The target is 1-(5-phosphoribosyl)-5-[(5-phosphoribosylamino)methylideneamino] imidazole-4-carboxamide isomerase 1 (hisA1) from Ruegeria sp.

Target sequence: MMIYPTMELLDGRCVTLDKGNLDAPMIWHVDPVETAKGFAEAGAEWMHLTDFNALQGDSSNQDLVEELIRTAGLPIQLGGGIRSREQAEFWIEKGVGRVVIGTMAAYDPAAVAELAKYYPDQVVLAVDVWQGQVMTEGWRKSGAWTPEAFVKAFGNAPFAGILVTDIDSDMSDLDAQLGLISGLAEQAHSPVIASGVVRSKDDISRLKYLPNISGALVGRALFNKTITLEEAMETAQPNPEPVAEFL

Starting nanobody (VHH) binder, numbered sequentially along the chain: EVQLVESGGGLVQPGGSLTLSCAASGFTVSSNYLAWYRQAPGKKRELVAGITQVGSELYRDSVRGRFTISRDNAKNSVYLQMNSLRAEDTAVYYCVTYTQEMEPMFDYWGQGTLVTVSS

Predicted complex (target, then binder):
């Protein structure tokens, strides 16, 4: 299972939001570029990057995101404010590894399915869930989709991944979150990536044994030092086939 | 004690220029995030420009190309060069920082300097 060290940006700062609340971010006092280089140095194969300014239509982070793409030393999957084919193509041309698309996919599934066909392995579908509904517009608007119907609407479109986030952890226990993610993974024709469920290495161990879960985002737990990135990646490795103890 | 003191605000005509200065004490600007925020009457504070710990720059769209943030480590100061000023740039401008110290876990703010762009 792949670990995606996850960085979230607001006003050029690494942040964590509580239930998407942009008005009271937890600010991590680390440099974004040095942090991303640290992910590469630790041996991560990908990182996930969310631009919260871009989610609000504010491109204040654009130069910093371009710098991260050039200098981090690992491929980036980028989410936030990608609302058109032109915006997706802008980031692909800048050298982002994947674009993460949620709101556009909810409003125009056919366009996003077509985009995934044009850019194989470069488009990630975001499925942000609150109280059984797909959320859009930076988690501020309930959509018309259930998660199951939303994933089904794309058929076999060749997404690089389907990124599932359960936004309301207070309304779901971990077992319910894993049930949602596992259920979507059974329906999906693309790899499923879990988001918002890793608080410790025990959570990684549980995800690793679920069928069709290809990866997990790890964000807050890295920044608050509950787990190191090396520990997360080691825990996520497939269990080796048991070697019979021979003397 | 961390302190930030802004200066350089004033009255300017549209199309004019100002340089804002932020003198820092109690920490070094060389390894810390610094930013300029502004607040117009009846509006929320908004980011104008920032400079990261390693010197990456960011700008609000409405000021990109007109404003430049810079850092002078020898003077322990941060500057905002504001060119081609417009009426909508009228606000109190604040210098903001934070550190990697465990306490406190919030930004430090200056008192602000008023910029008025009158037509």

All structures and binding outcomes described here are computed predictions, and none has been measured.

Trial 1 combines E57H in CDR2 with D107Y in CDR3, and predicted binding is greatly reduced. Binder position 57 only grazes the target with either side chain. Asp107 has no steady partner, whereas Tyr107 hydrogen-bonds to target Arg13 and lies against it and Ile27. Salt bridges also appear elsewhere, but binder Thr52, Gln53 and Val54 each lose a contact with target Asp31. That loss may outweigh the gains, although neither replacement can be blamed individually. The starting design is kept.

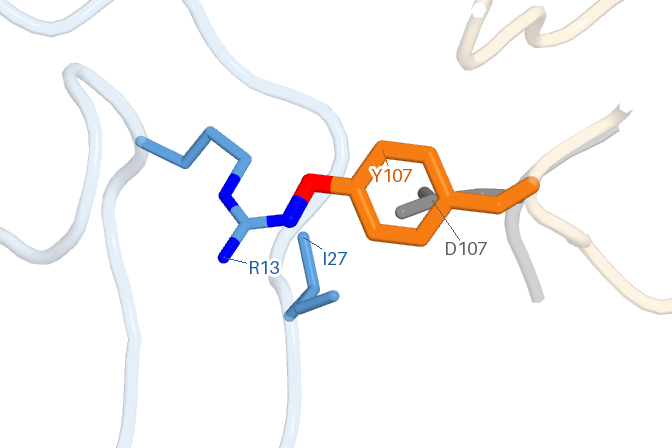
D107Y is shown beside target Arg13 and Ile27, with the old side chain in gray, the new one in orange and target residues in blue. Here and below, any dashes link polar atoms that lie close in one sampled model; the text counts only contacts that most of the models share.

Trial 2 makes E57S alone, and the modelled interaction gets much weaker. Like the glutamate, Ser57 just brushes target Asp63, and the only other change is a new hydrogen bond from binder Tyr37 to target Arg13. These contacts do not explain the drop.

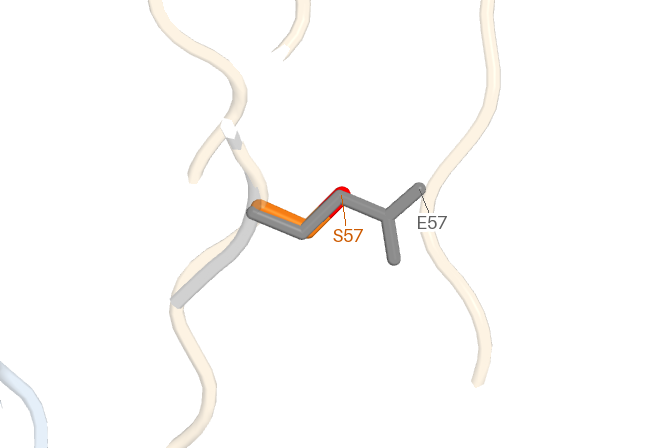
E57S is shown in close-up, with no target residue near enough to be drawn.

In trial 3, V54K and E57T are made together in CDR2, and predicted affinity rises. Lys54 keeps the valine's backbone hydrogen bond to target Asp31 and still rests against Asp31 and Glu34, while Thr57 remains marginal to target Asp63. Binder Thr52 and Gln53 gain packing with target Pro32 and Val30, respectively, and binder Asp61 loses its packing with target Ser59. A positive charge plausibly suits the acidic surroundings of position 54, but its effect cannot be separated from that of Thr57. Both replacements are carried forward.

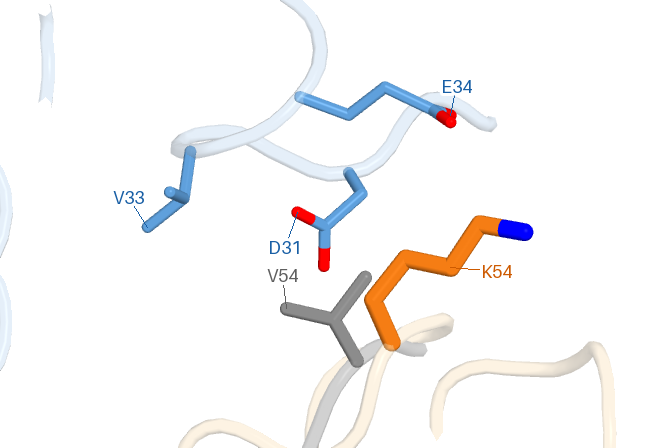
V54K is shown with target Asp31, Val33 and Glu34.

Trial 4 tests Y33H in CDR1, which is predicted to be very harmful. In the best design so far, Tyr33 hydrogen-bonds to the backbone of target Asp11 and leans on Arg13. With histidine, the binder cannot be placed confidently, so its new contacts are uncertain. The shorter side chain probably cannot reach the backbone as the tyrosine hydroxyl does.

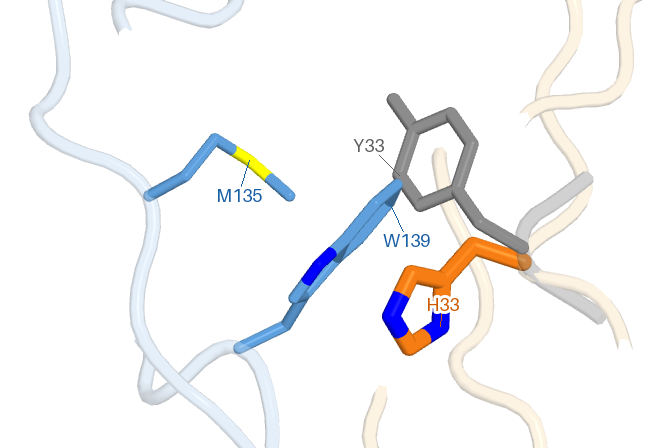
Y33H is shown with target Met135 and Trp139, the old binder overlaid on the new pose.

With Y33S in trial 5, predicted affinity falls steeply. No reliable binding arrangement emerges here either. Serine retains a hydroxyl but lacks the ring that covers target Arg13 and holds that hydroxyl out toward Asp11. Taken with the histidine result, this suggests that the site needs tyrosine's combination of reach, aromatic surface and polar tip.

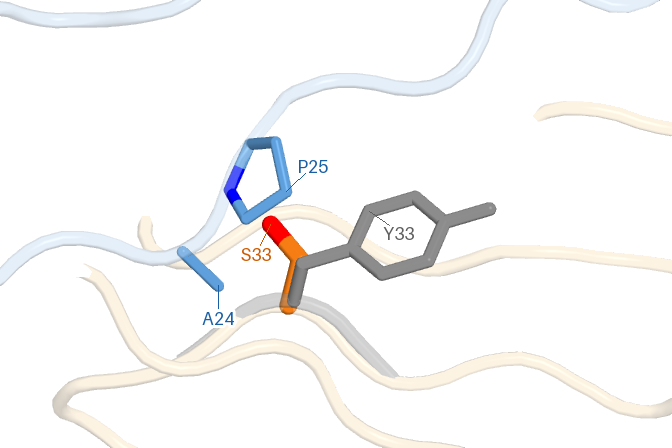
Y33S is shown with target Ala24 and Pro25, the old binder overlaid on the new pose.

Trial 6 introduces S31N in CDR1, and predicted binding is sharply reduced. Binder Ser31 has no persistent target contact at this stage, yet the asparagine variant has no dependable placement. No lost contact accounts for this, though a larger side chain might disturb the loop.

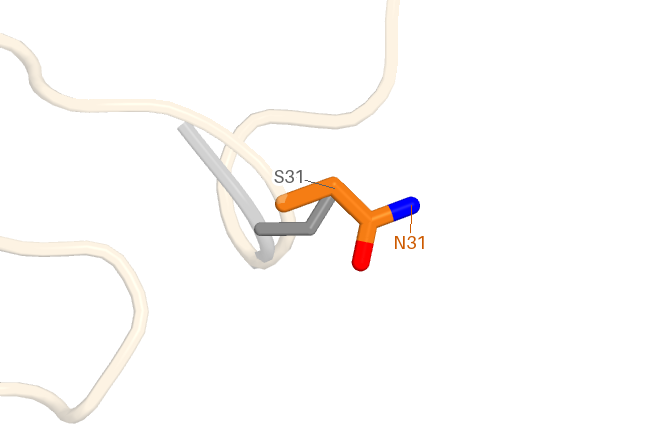
S31N is shown with the old binder overlaid on the new pose and no target residue close enough to draw.

Trial 7 pairs Q53N with L58T in CDR2, and the modelled interaction becomes far weaker. Beforehand, Gln53 lies against target Val30 and Asp31, and Leu58 against target Asp11, Gly12 and Ser60. Afterward, the binder's position is uncertain. Shortening the amide side chain or putting a polar group in place of leucine could each undermine packing, and the trial does not distinguish between them.

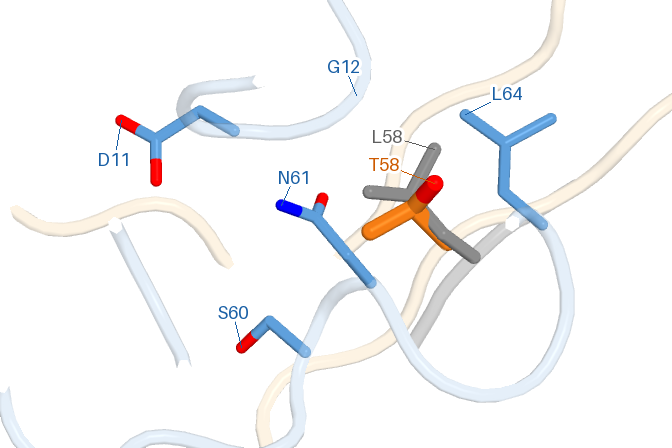
L58T is shown with target Asp11, Gly12, Ser60, Asn61 and Leu64.

The CDR2 replacement T52N, in trial 8, is predicted to be strongly harmful. Thr52 hydrogen-bonds to target Asp31 and sits against Pro32, whereas the Asn52 variant yields no trustworthy complex. Asparagine can also donate a hydrogen bond, so the likely difficulty is shape: threonine offers a hydroxyl and a methyl group close to the backbone.

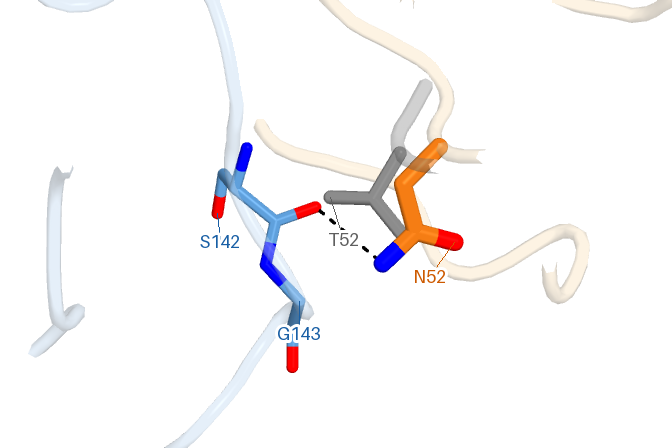
T52N is shown with target Ser142 and Gly143, the old binder overlaid on the new pose.

Trial 9 combines L58V in CDR2 with M105T in CDR3, and predicted binding is slightly improved. Val58 keeps the leucine's contact with target Gly12 and exchanges Asp11 and Ser60 for Leu64, a suitable nonpolar partner. Met105 rests on target His29, while the smaller Thr105 only skims target Ile27. Either replacement could supply the small gain, and both enter the best design so far.

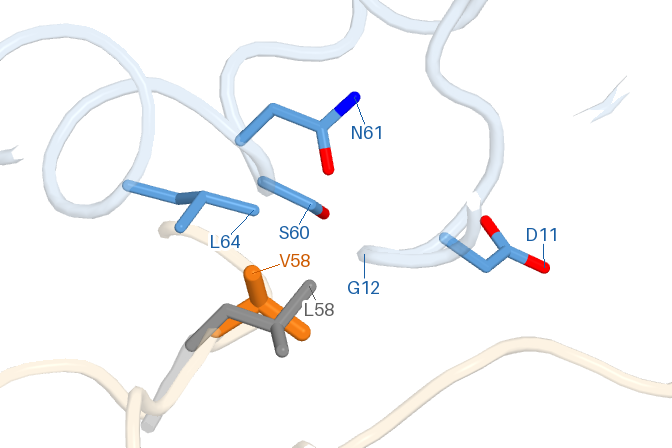
L58V is shown with target Asp11, Gly12, Ser60, Asn61 and Leu64.

In trial 10, V58K makes predicted affinity fall a long way. Valine fits against target Gly12 and Leu64, but with lysine the binder has no well-defined placement. A long, charged side chain seems ill suited to a spot that accommodates leucine and valine.

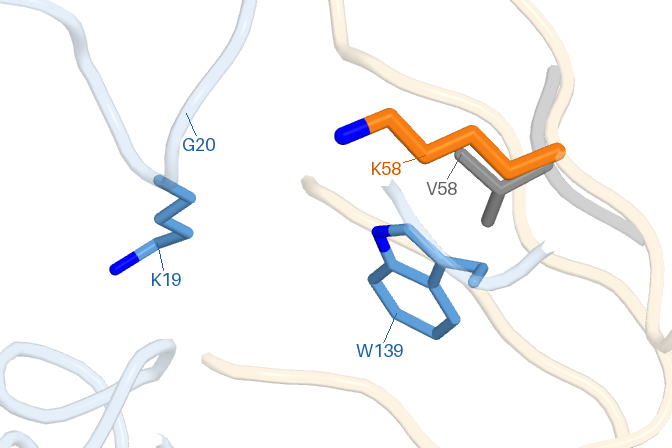
V58K is shown with target Lys19, Gly20 and Trp139, the old binder overlaid on the new pose.

Trial 11 makes S56Y in CDR2, leaving predicted binding essentially unchanged. The serine's hydrogen bond to target Glu67 gives way to tyrosine packing against target Asp31, Val33, Leu64 and Glu67. Other contacts form, including one between binder Glu101 and target Trp28, while binder Lys54 loses its packing with target Glu34. Gains and losses may roughly cancel, and Ser56 is retained.

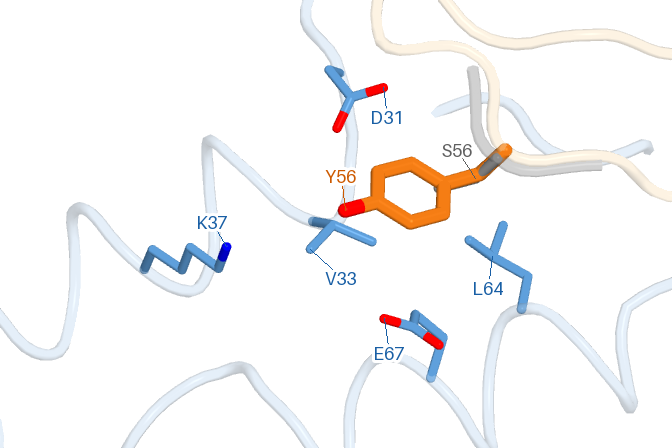
S56Y is shown with target Asp31, Val33, Lys37, Leu64 and Glu67.

Trial 12 introduces P104Q in CDR3, and the modelled interaction gets stronger. Neither side chain engages the target much: proline grazes Ile27, and glutamine grazes Met26. Elsewhere, the backbone of binder Ser31 gains a hydrogen bond to target His29, binder Gln53 bonds to the backbone of target Val30, and binder Val58 meets target Ser60. The benefit therefore appears indirect, perhaps because removing proline's backbone constraint lets the binder settle more closely. Gln104 is carried forward.

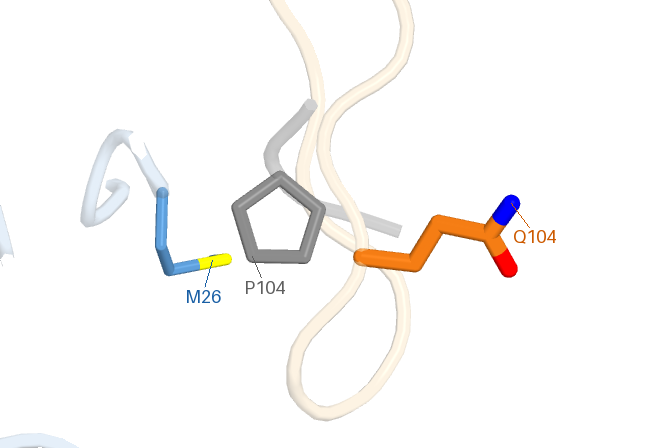
P104Q is shown with target Met26, the old binder overlaid on the new pose.

Trial 13 pairs Q100K with E103Y in CDR3, and predicted binding is reduced. In the best design so far, Gln100 lies along target Met26, Trp28 and His29 and hydrogen-bonds to the His29 backbone. Lys100 keeps only the His29 packing and brings its positive charge near target Lys225. Glu103 forms a salt bridge with target Arg220, hydrogen-bonds to Asn224 and contacts Trp28, whereas Tyr103 finds no lasting partner. New contacts elsewhere, including a salt bridge from binder Lys54 to target Glu34, apparently do not compensate. Either replacement may be responsible, and neither is kept.

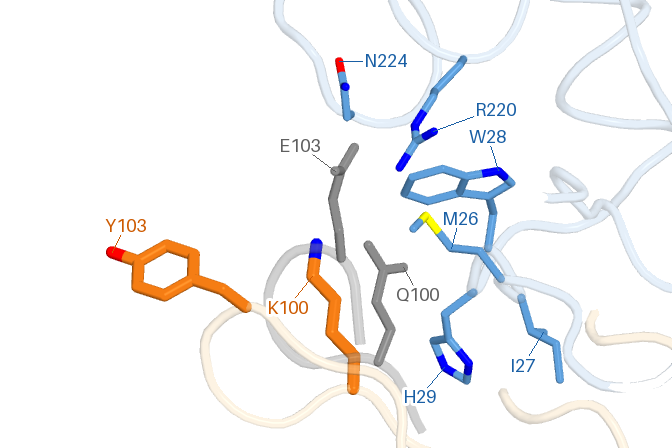
Q100K and E103Y are shown with target Met26, Ile27, Trp28, His29, Arg220 and Asn224.

In trial 14, Q100F alone makes the modelled interaction much weaker. Phe100 still touches target Met26 and Trp28 but loses both the packing and the backbone hydrogen bond at His29. Binder Gln53 also loses its bond to target Val30, and binder Glu103 its packing with target Trp28. Both lysine and phenylalanine give up the bond to the His29 backbone, which suggests that the neutral amide of Gln100 matters more than bulk.

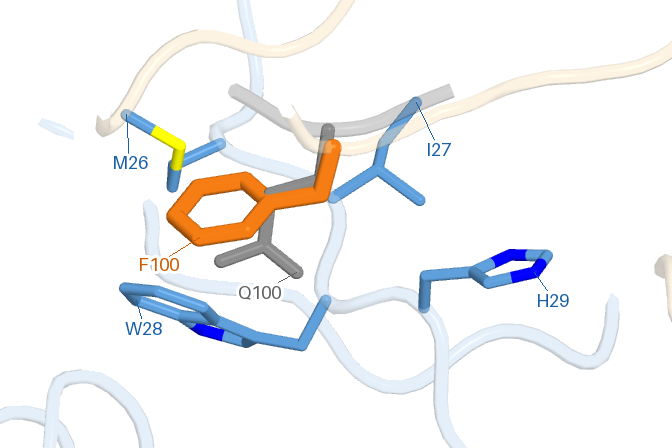
Q100F is shown with target Met26, Ile27, Trp28 and His29.

The best design overall is that of trial 12, carrying V54K, E57T, L58V, P104Q and M105T. Its predicted binding is greatly improved over the start, and its interface is modelled with confidence.

Final sequence: EVQLVESGGGLVQPGGSLTLSCAASGFTVSSNYLAWYRQAPGKKRELVAGITQKGSTVYRDSVRGRFTISRDNAKNSVYLQMNSLRAEDTAVYYCVTYTQEMEQTFDYWGQGTLVTVSS

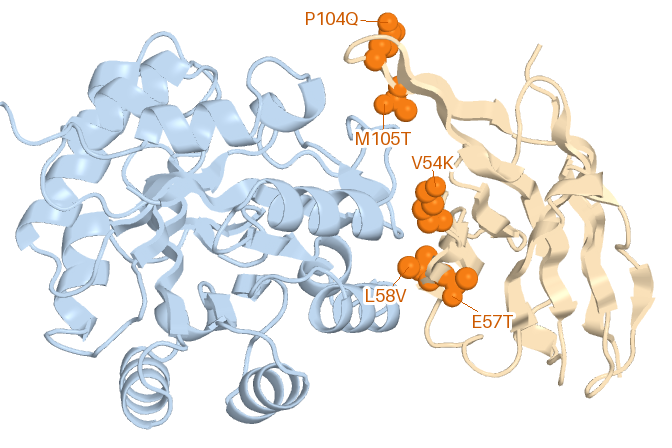
The whole final complex is shown with the target in pale blue, the binder in pale orange and the side chains that differ from the start as orange spheres.

The predictions favor a binder that grips the target stretch from Met26 to Glu34, together with Asp11 to Arg13, through closely fitted polar contacts. Binder position 33 prefers tyrosine, which spans target Asp11 and Arg13, with framework Tyr37 and Leu47 and CDR3 Tyr98 contacting the same patch. Around target Asp31, the favored binder has a compact Thr52, the longer amide of Gln53 and a backbone hydrogen bond from Lys54. Position 58 suits an aliphatic side chain next to target Gly12 and Leu64. In CDR3, the favored combination is Gln100 against the target His29 backbone and acidic Glu103 facing target Arg220. Binder Arg64 adds a salt bridge to target Asp63, and binder position 56 accepts serine or tyrosine.

The predictions argue against shrinking binder Tyr33, placing asparagine at 31 or 52, lysine at 58 or phenylalanine at 100, and gaining peripheral contacts at the expense of those with target Asp31. They also call for care at binder positions with little direct contact, since serine is disfavored at 57 and glutamine is preferred to proline at 104.